The target was a nucleoside deaminase from Alphaproteobacteria, possibly just one domain of the protein.

Target sequence: MTDADFIDGAVAQAMRGAEEGGVPVGATLRHGDRLVSEGRNRRQQEGTIILHGETDCLRQAGLYGAWSETEMCTTLSPCMMCAGTLVQFRVPRLVILDDVNFGGNEQFLRERGVEVEVRRHDRMISFFSEWKAAHPEIWNGDIGV

The site was mostly helical. One stretch supplied D8, V11, A12, M15, R16, A18 and E19, and another supplied R123, S126, F127, E130, W131 and A134, with H121 and H135 in loops. It thus mixed hydrophobic side chains with charges of both signs.

The starting point was a 63-residue minibinder: MKKKTPEERKAIVNRALEKVKKAAVKNKKEFEEKGDKVTKVDLMIAAVALRLPLRNALKELEQ

Backbone model:
């Protein structure tokens, strides 16, 4: 599996979420060269506060079990809930495409043994910035404000 | 179902069209900068940026 499948898969999930009326955050999980799962924020789609892109992605992987051998890509820096989930199950590596529109848990993750790499995706950052400005009520709800 | 006034409907459409115009300008600039490096995902993002304002306007008009 190429970085294109890993990175672009997360972006594609974010775009699908946006078209569904949801928060445009997506994630992918890989194990070596294999794409294990992908997911997207489903707050609006399913009426829930616990399915962000990261947690939905892990949900789609089911009881995969080999978490310590995986790597996640997320289109937006993770919230406290998602960061905690990665630590709990010992997902050792996280790629973040957007630490501009949201952030603050990168140090928490690093202190807990998660390798965090920021690969800013300018197109995704720009899209999310405009989406956030246009949907403040949905966004504020998703971050607990 | 409460009907929106003609003025309200016009405002909704006009806001959506302005967002589409801005998205189109941004898409063109980014494709010109990337040239032959434009990917399938780049096209997907560009398409969603154009469609989302219209989809949101349609939902607003149905309220």
């Amino acid at each position: 599996m190429t970085d294109a499948d890993f990175i672009d898969g997360a972006v594609a999930q974010a775009m699908r979420g946006a078209e569904e009326g949801g928060v445009p955050v997506g994630a992918t999980l890989r194990h070596g060269d294999r794409l294990v799962s992908e997911g997207r924020n489903r707050r609006q789609q399913e009426g829930t506060i616990i399915l962000h892109g990261e947690t939905d992605c892990l949900r789609q992987a089911g009881l995969y079990g080999a978490w310590s051998e995986t790597e996640m890509c997320t289109t937006l820096s993770p919230c406290m809930m998602c960061a905690g989930t990665l630590v709990q199950f010992r997902v050792p590596r996280l790629v973040i495409l957007d630490d501009v529109n949201f952030g603050g848990n990168e140090q928490f993750l690093r202190e807990r043994g998660v390798e965090v790499e920021v690969r800013r995706h300018d197109r995704m950052i720009s899209f999310f910035s405009e989406w956030k400005a246009a949907h403040p009520e949905i966004w504020n709800g998703d971050i607990g404000v | 179902m409460k009907k929106k006034t003609p003025e309200e409907r016009k405002a909704i459409v006009n806001r959506a069209l302005e967002k589409v115009k801005k998205a189109a300008v941004k898409n063109k600039k980014e494709f010109e900068e990337k040239g032959d490096k434009v990917t399938k995902v780049d096209l997907m993002i560009a398409a969603v940026a154009l469609r989302l304002p219209l989809r949101n306007a349609l939902k607003e008009l149905e309220q």

Its first helix made mainly polar contacts with the target's R123, S126 and E130, while its second lay across the target's V11, M15 and F127. All structures and binding outcomes here were computed, and none was measured. Each round mutated the working design, meaning the best one up to that point.

## Round 1: K19R+K26L

Both mutations were in the binder's first helix. K19 had no steady target contact, while K26 hydrogen-bonded to the target's S126 and formed a salt bridge with E130. Computationally, the double mutant bound more favorably than the start, and it became the working design.

R19 packed against the target's A134, L26 only grazed R123 and S126, and the binder's K22 took over the bridge to E130. Arginine's longer reach may have helped, but this round could not separate the two mutations.

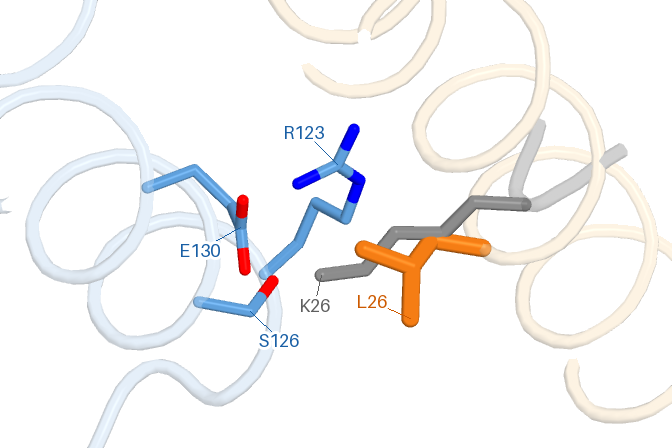
K26L beside the target's R123, S126 and E130, with the old side chain gray, the new one orange and target residues blue. In every panel, a dashed line is a polar contact in that particular model; the text counts only contacts that most of the models share.

## Round 2: E30D+L52F

The binder's E30, in the first helix, rested against the target's R123, and L52, in the second, against A18. Following these mutations, the predicted complex was about equally stable, so neither was kept.

D30 still touched R123, and F52 lay against the target's F127, W131 and H135. The binder's E33 also came near the target's like-charged D122, which might have offset any benefit from the aromatic packing.

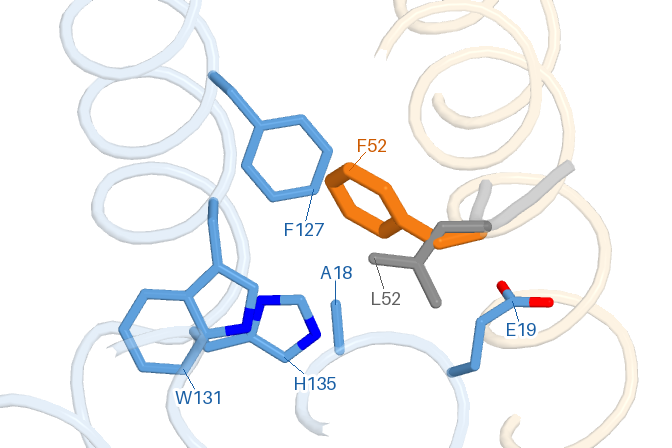
L52F with the target's A18, E19, F127, W131 and H135.

## Round 3: L26R+L52K

Two binder leucines became positively charged: L26, which skimmed the target's R123 and S126, and L52, which packed on A18. This variant was a far weaker predicted hit than the working design and was discarded.

It could not be placed confidently on the target. Repulsion between R26 and the target's R123 was one possibility, and a poor fit for lysine near the target's aromatic residues was another.

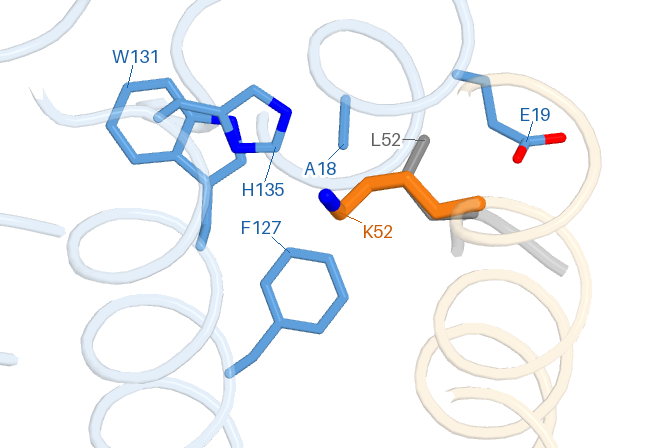
L52K with the target's A18, E19, F127, W131 and H135.

## Round 4: K22E+V41I

The binder's K22 formed a salt bridge with the target's E130, and V41, in the second helix, packed against D8 and V11. The binder carrying both mutations was computed to bind less favorably, so the working design stood.

I41 kept valine's contacts and added the target's A12, while E22 put a negative charge beside E130. Turning attraction into repulsion seemed the likelier cause, though isoleucine was not tested alone.

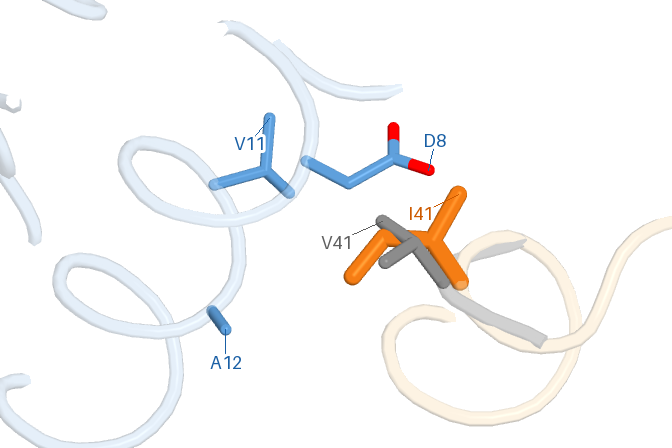
V41I with the target's D8, V11 and A12.

## Round 5: L43K+N56D

In the binder's second helix, L43 had no lasting contact with the target, and N56 hydrogen-bonded to H135. With these mutations the modelled complex was more stable, and both were carried forward.

K43 stayed off the target and D56 kept the hydrogen bond, so the contacts did not explain the gain. A carboxylate may be a better partner for histidine, or lysine may have suited a position outside the interface.

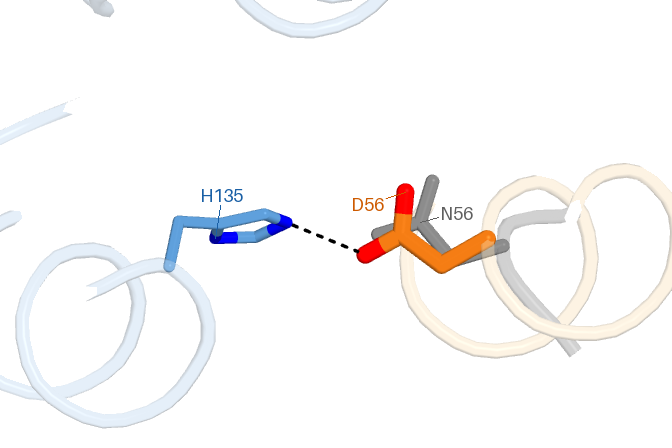
N56D with the target's H135.

## Round 6: L26N

The binder's L26 lightly brushed the target's R123, S126 and E130. Replacing it with asparagine gave a weaker predicted hit, and leucine stayed.

N26 made no steady contact. Even leucine's light packing may have been useful, and asparagine is also less inclined to form a helix.

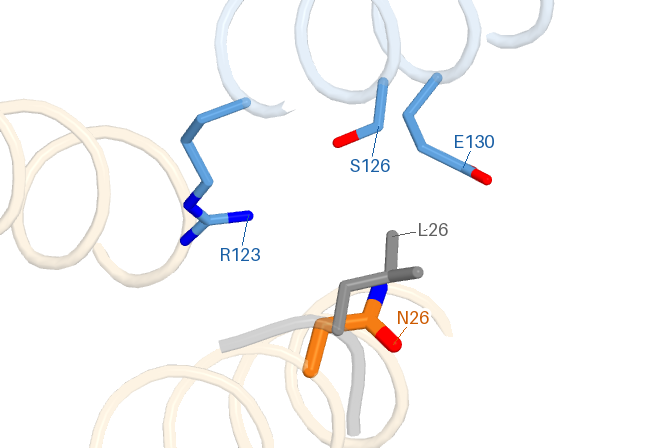
L26N with the target's R123, S126 and E130.

## Round 7: A23D+D56S

A23, in the binder's first helix, just reached the target's R123, and D56 hydrogen-bonded to H135. Computationally, this variant bound far less favorably than the working design, and it was dropped.

D23 found no steady partner despite the nearby arginine, while S56 retained the bond to H135. Those small contact changes hardly accounted for the size of the loss. Aspartate may have unsettled the helix, or the charge at position 56 may have mattered.

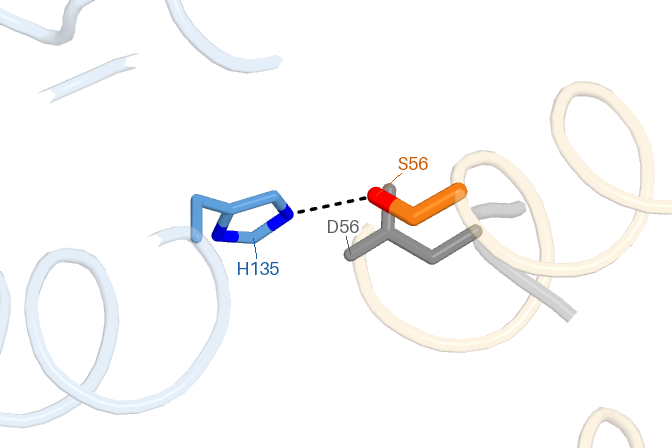
D56S with the target's H135.

## Round 8: R19K

This reverted the binder's R19, which packed on the target's A134, to lysine. Afterward the complex was predicted to be less stable, so arginine was retained.

K19 scarcely reached A134, and the binder's R55 lost its packing and salt bridge with the target's E19. With the charge unchanged, the result suggested that arginine's length and flat guanidinium group mattered, and that R19 had contributed in round 1.

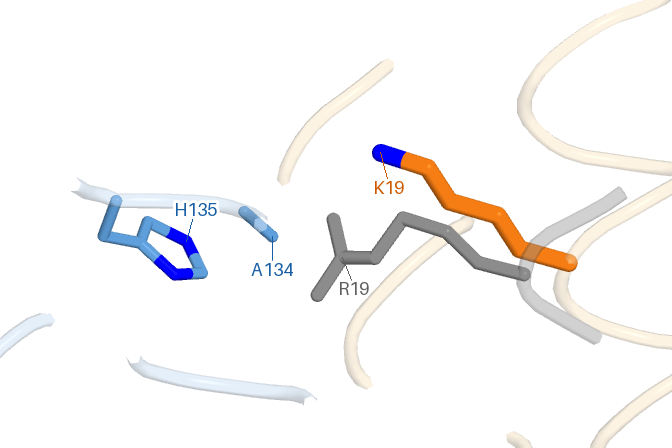
R19K with the target's A134 and H135.

## Round 9: E30R+A49G

The binder's E30 packed against and formed a salt bridge with the target's R123, while A49, in the second helix, sat on F127. The double mutant came out as a much weaker predicted hit and was set aside.

No reliable binding pose emerged. Arginine would have faced another positive charge, and glycine would have removed a packing methyl group while loosening the helix. Either could have been responsible.

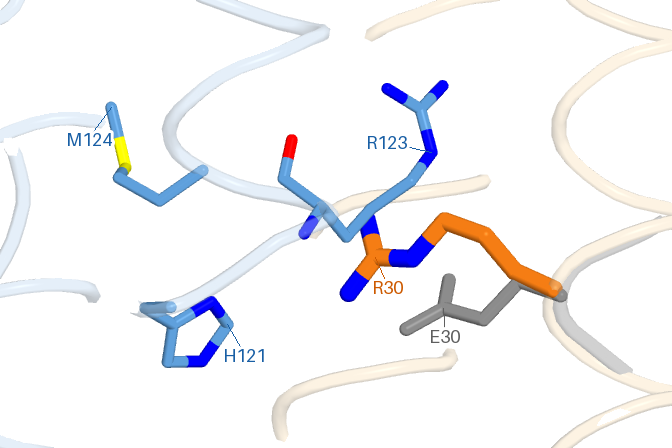
E30R, with the variant laid onto the earlier design's pose, beside the target's H121, R123 and M124.

## Round 10: L26K+V48A

The binder's L26 grazed the target's R123, S126 and E130, and V48, in the second helix, packed against M15, E19 and F127. This pair was computed to bind less favorably than the working design and was not kept.

K26 hydrogen-bonded to S126, but A48 reached only F127. The binder's L52 picked up the target's H135, while R19 lost A134 and K22 lost E130. Alanine probably left the hydrophobic center underfilled, although lysine could have shared the blame.

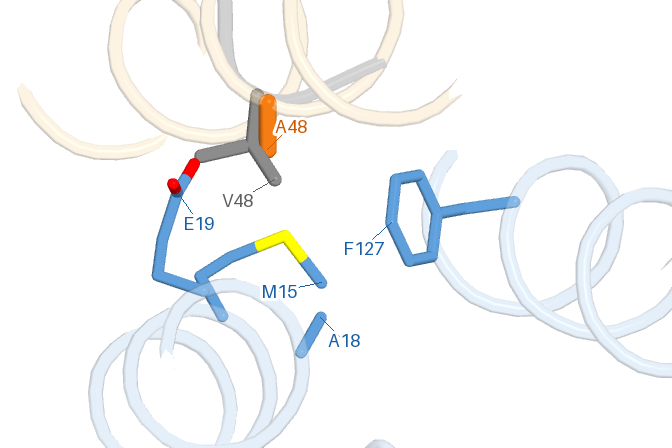
V48A with the target's M15, A18, E19 and F127.

## Round 11: R19E+L26K

Here the binder's R19 lay against the target's A134, and L26 made only glancing contact with R123, S126 and E130. Following the two mutations, the predicted complex was far less stable, leaving the working design unchanged.

E19 on the binder had no steady contact. K26 bonded to the target's S126 and bridged to E130, but it also sat near the positive R123, and the binder's K22 lost its own bridge. Removing arginine was a likely cost, as in round 8, and lysine seemed only to replace one bridge with another.

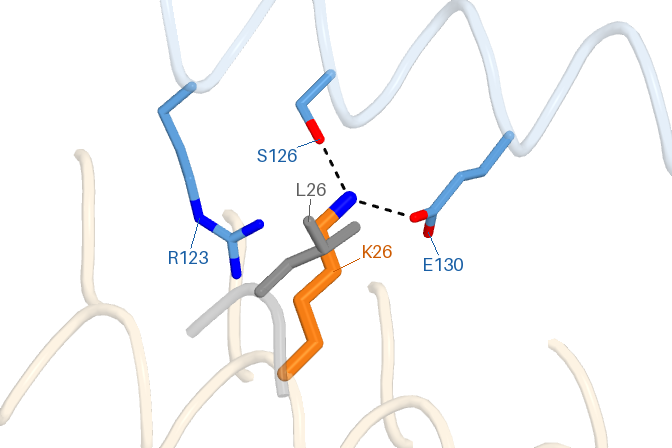
L26K with the target's R123, S126 and E130.

## Round 12: L52E

The binder's L52 packed on the target's A18. With glutamate there, the binder was a comparable predicted hit, and the mutation was not adopted.

E52 hydrogen-bonded to the target's W131, but the binder's E30 lost its salt bridge to R123 and R55 lost its hold on the target's E19. These changes may have cancelled out. Together with round 2, this suggested that position 52 did not strictly need leucine.

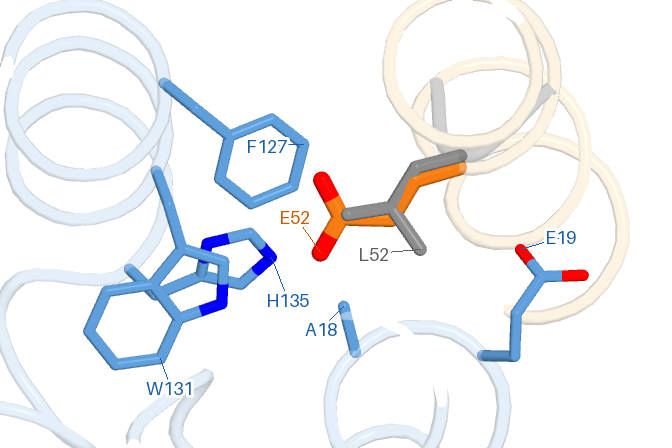
L52E with the target's A18, E19, F127, W131 and H135.

## Round 13: D42L+I45V

In the binder's second helix, D42 just touched the target's H121, whereas I45 packed against V11, M15, R123 and F127. Computationally, the variant bound much less favorably, and it was rejected.

Its position on the target was too uncertain to read contacts from. Shortening an isoleucine that spanned both target stretches could have opened a cavity, but the loss of aspartate may also have mattered.

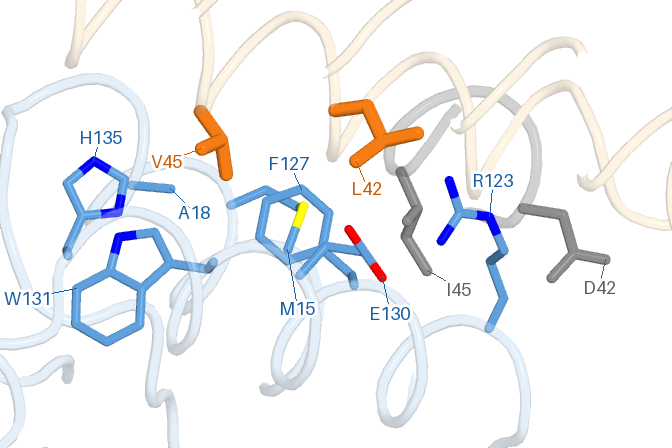
I45V and D42L, with the variant laid onto the earlier design's pose, near the target's M15, A18, R123, F127, E130, W131 and H135.

## Round 14: L58K

L58, toward the end of the binder's second helix, had no regular contact with the target. After the mutation the modelled complex was about as stable as before, and the working design kept leucine.

K58 made no steady contact either, which probably explained the indifference.

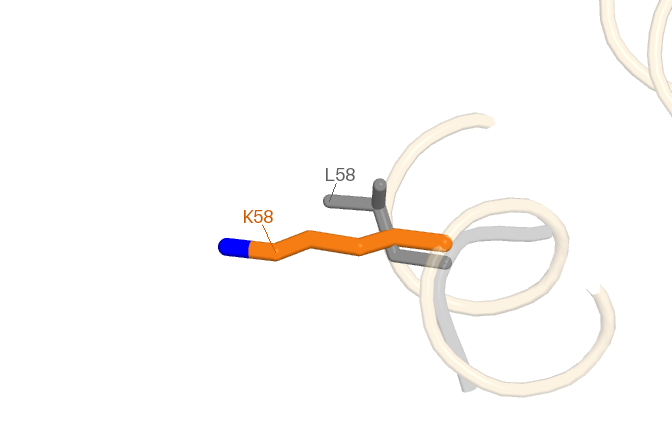
L58K, with no target residue close enough to be drawn.

## Round 15: M44Y

M44, in the binder's second helix, packed on the target's A12 and M15. The tyrosine variant was a stronger predicted hit and became the working design.

Y44 kept both contacts and also packed against and hydrogen-bonded to the target's E19. The binder's R19 gained a salt bridge to E130, while K22 lost its contact there and R55 lost its bridge to the target's E19. Tyrosine likely suited this spot because its ring covered nonpolar surface and its hydroxyl could reach the neighboring glutamate.

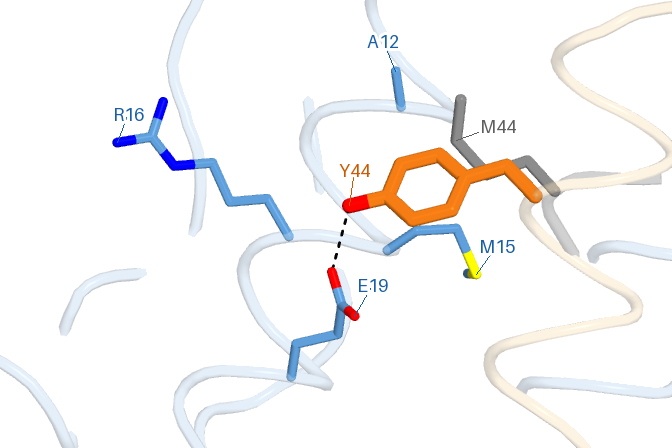
M44Y with the target's A12, M15, R16 and E19.

## Round 16: V48F+D56N

The binder's V48 nestled against the target's M15, E19 and F127, and D56 hydrogen-bonded to H135. The binder carrying both mutations was computed to bind far less favorably, so neither was taken up.

The prediction settled on no trustworthy pose. Asparagine had been compatible with a bound pose in earlier designs, so crowding by phenylalanine was the stronger suspect.

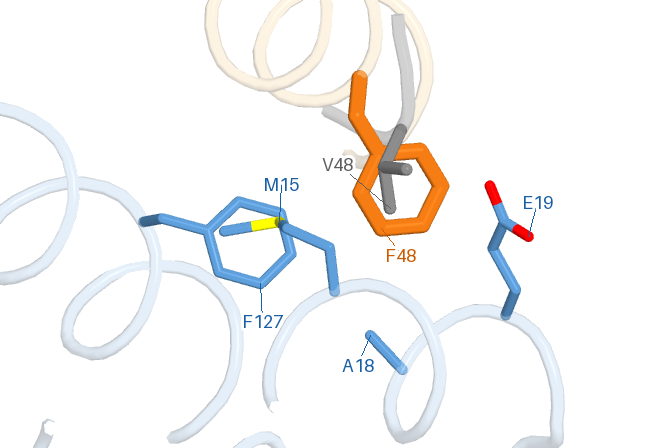
V48F with the target's M15, A18, E19 and F127.

## Round 17: A49R

The binder's A49 rested on the target's F127. Following the change to arginine, the predicted complex was less stable, and alanine stayed.

R49 hydrogen-bonded to the target's S126 and bridged to E130, and the binder's E30 and D56 added contacts with R123 and H135, respectively. However, the binder's R19 lost its bridge to E130, and N27 lost its hydrogen bond to R123. The long side chain apparently displaced existing interactions while giving up a close fit against F127.

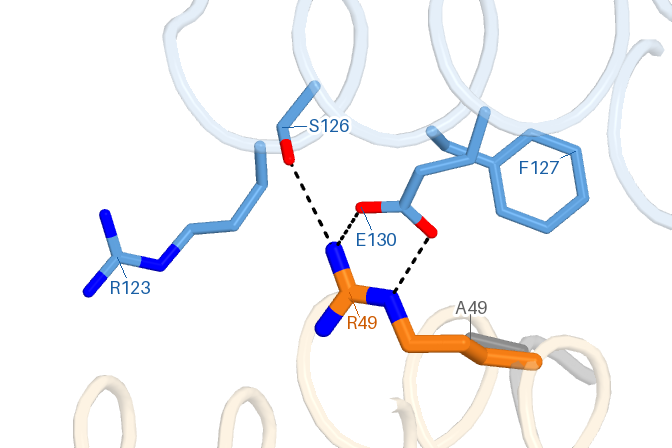
A49R with the target's R123, S126, F127 and E130.

## The resulting design

The best design was the one from round 15, carrying K19R+K26L+L43K+M44Y+N56D. It was predicted to bind far better than the start, with a confidently modelled interface.

Its sequence: MKKKTPEERKAIVNRALERVKKAAVLNKKEFEEKGDKVTKVDKYIAAVALRLPLRDALKELEQ

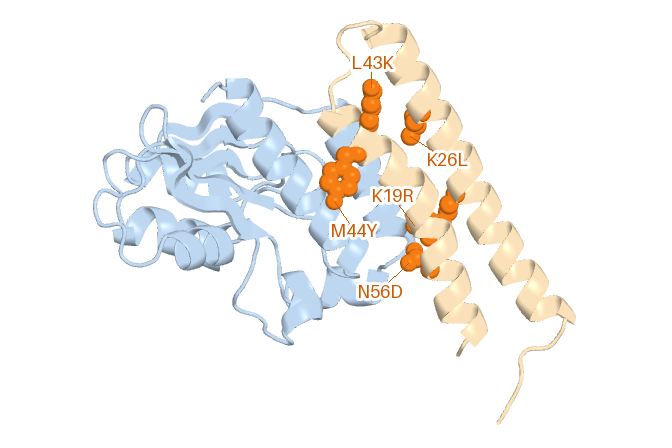
The whole final complex, with the target pale blue, the binder pale orange and side chains that differ from the start as orange spheres.

## What the target wanted

The predictions favored a closely fitted hydrophobic strip on the binder's second helix, with V41, I45, V48 and A49 covering the target's V11, M15 and F127. Isoleucine at 45, valine at 48 and alanine at 49 looked worth preserving, since every variant that resized them fared worse, though only A49R was tested alone. Binder position 44 favored tyrosine, which combined packing with a hydrogen bond to the target's E19.

Around that strip, the models favored arginine at binder position 19, reaching the target's E130 and A134, and leucine over asparagine at 26. The binder's N27 and E30 held the target's R123, R51 paired with the target's E19, and D56 bonded to H135, although aspartate's own benefit was never isolated. Binder position 52 accepted glutamate, or phenylalanine alongside E30D, and position 58 accepted lysine, all without predicted gain.

The predictions argued against cavities or extra bulk in the central strip, like charges facing the target's R123 or E130, and new salt bridges that merely displaced existing ones.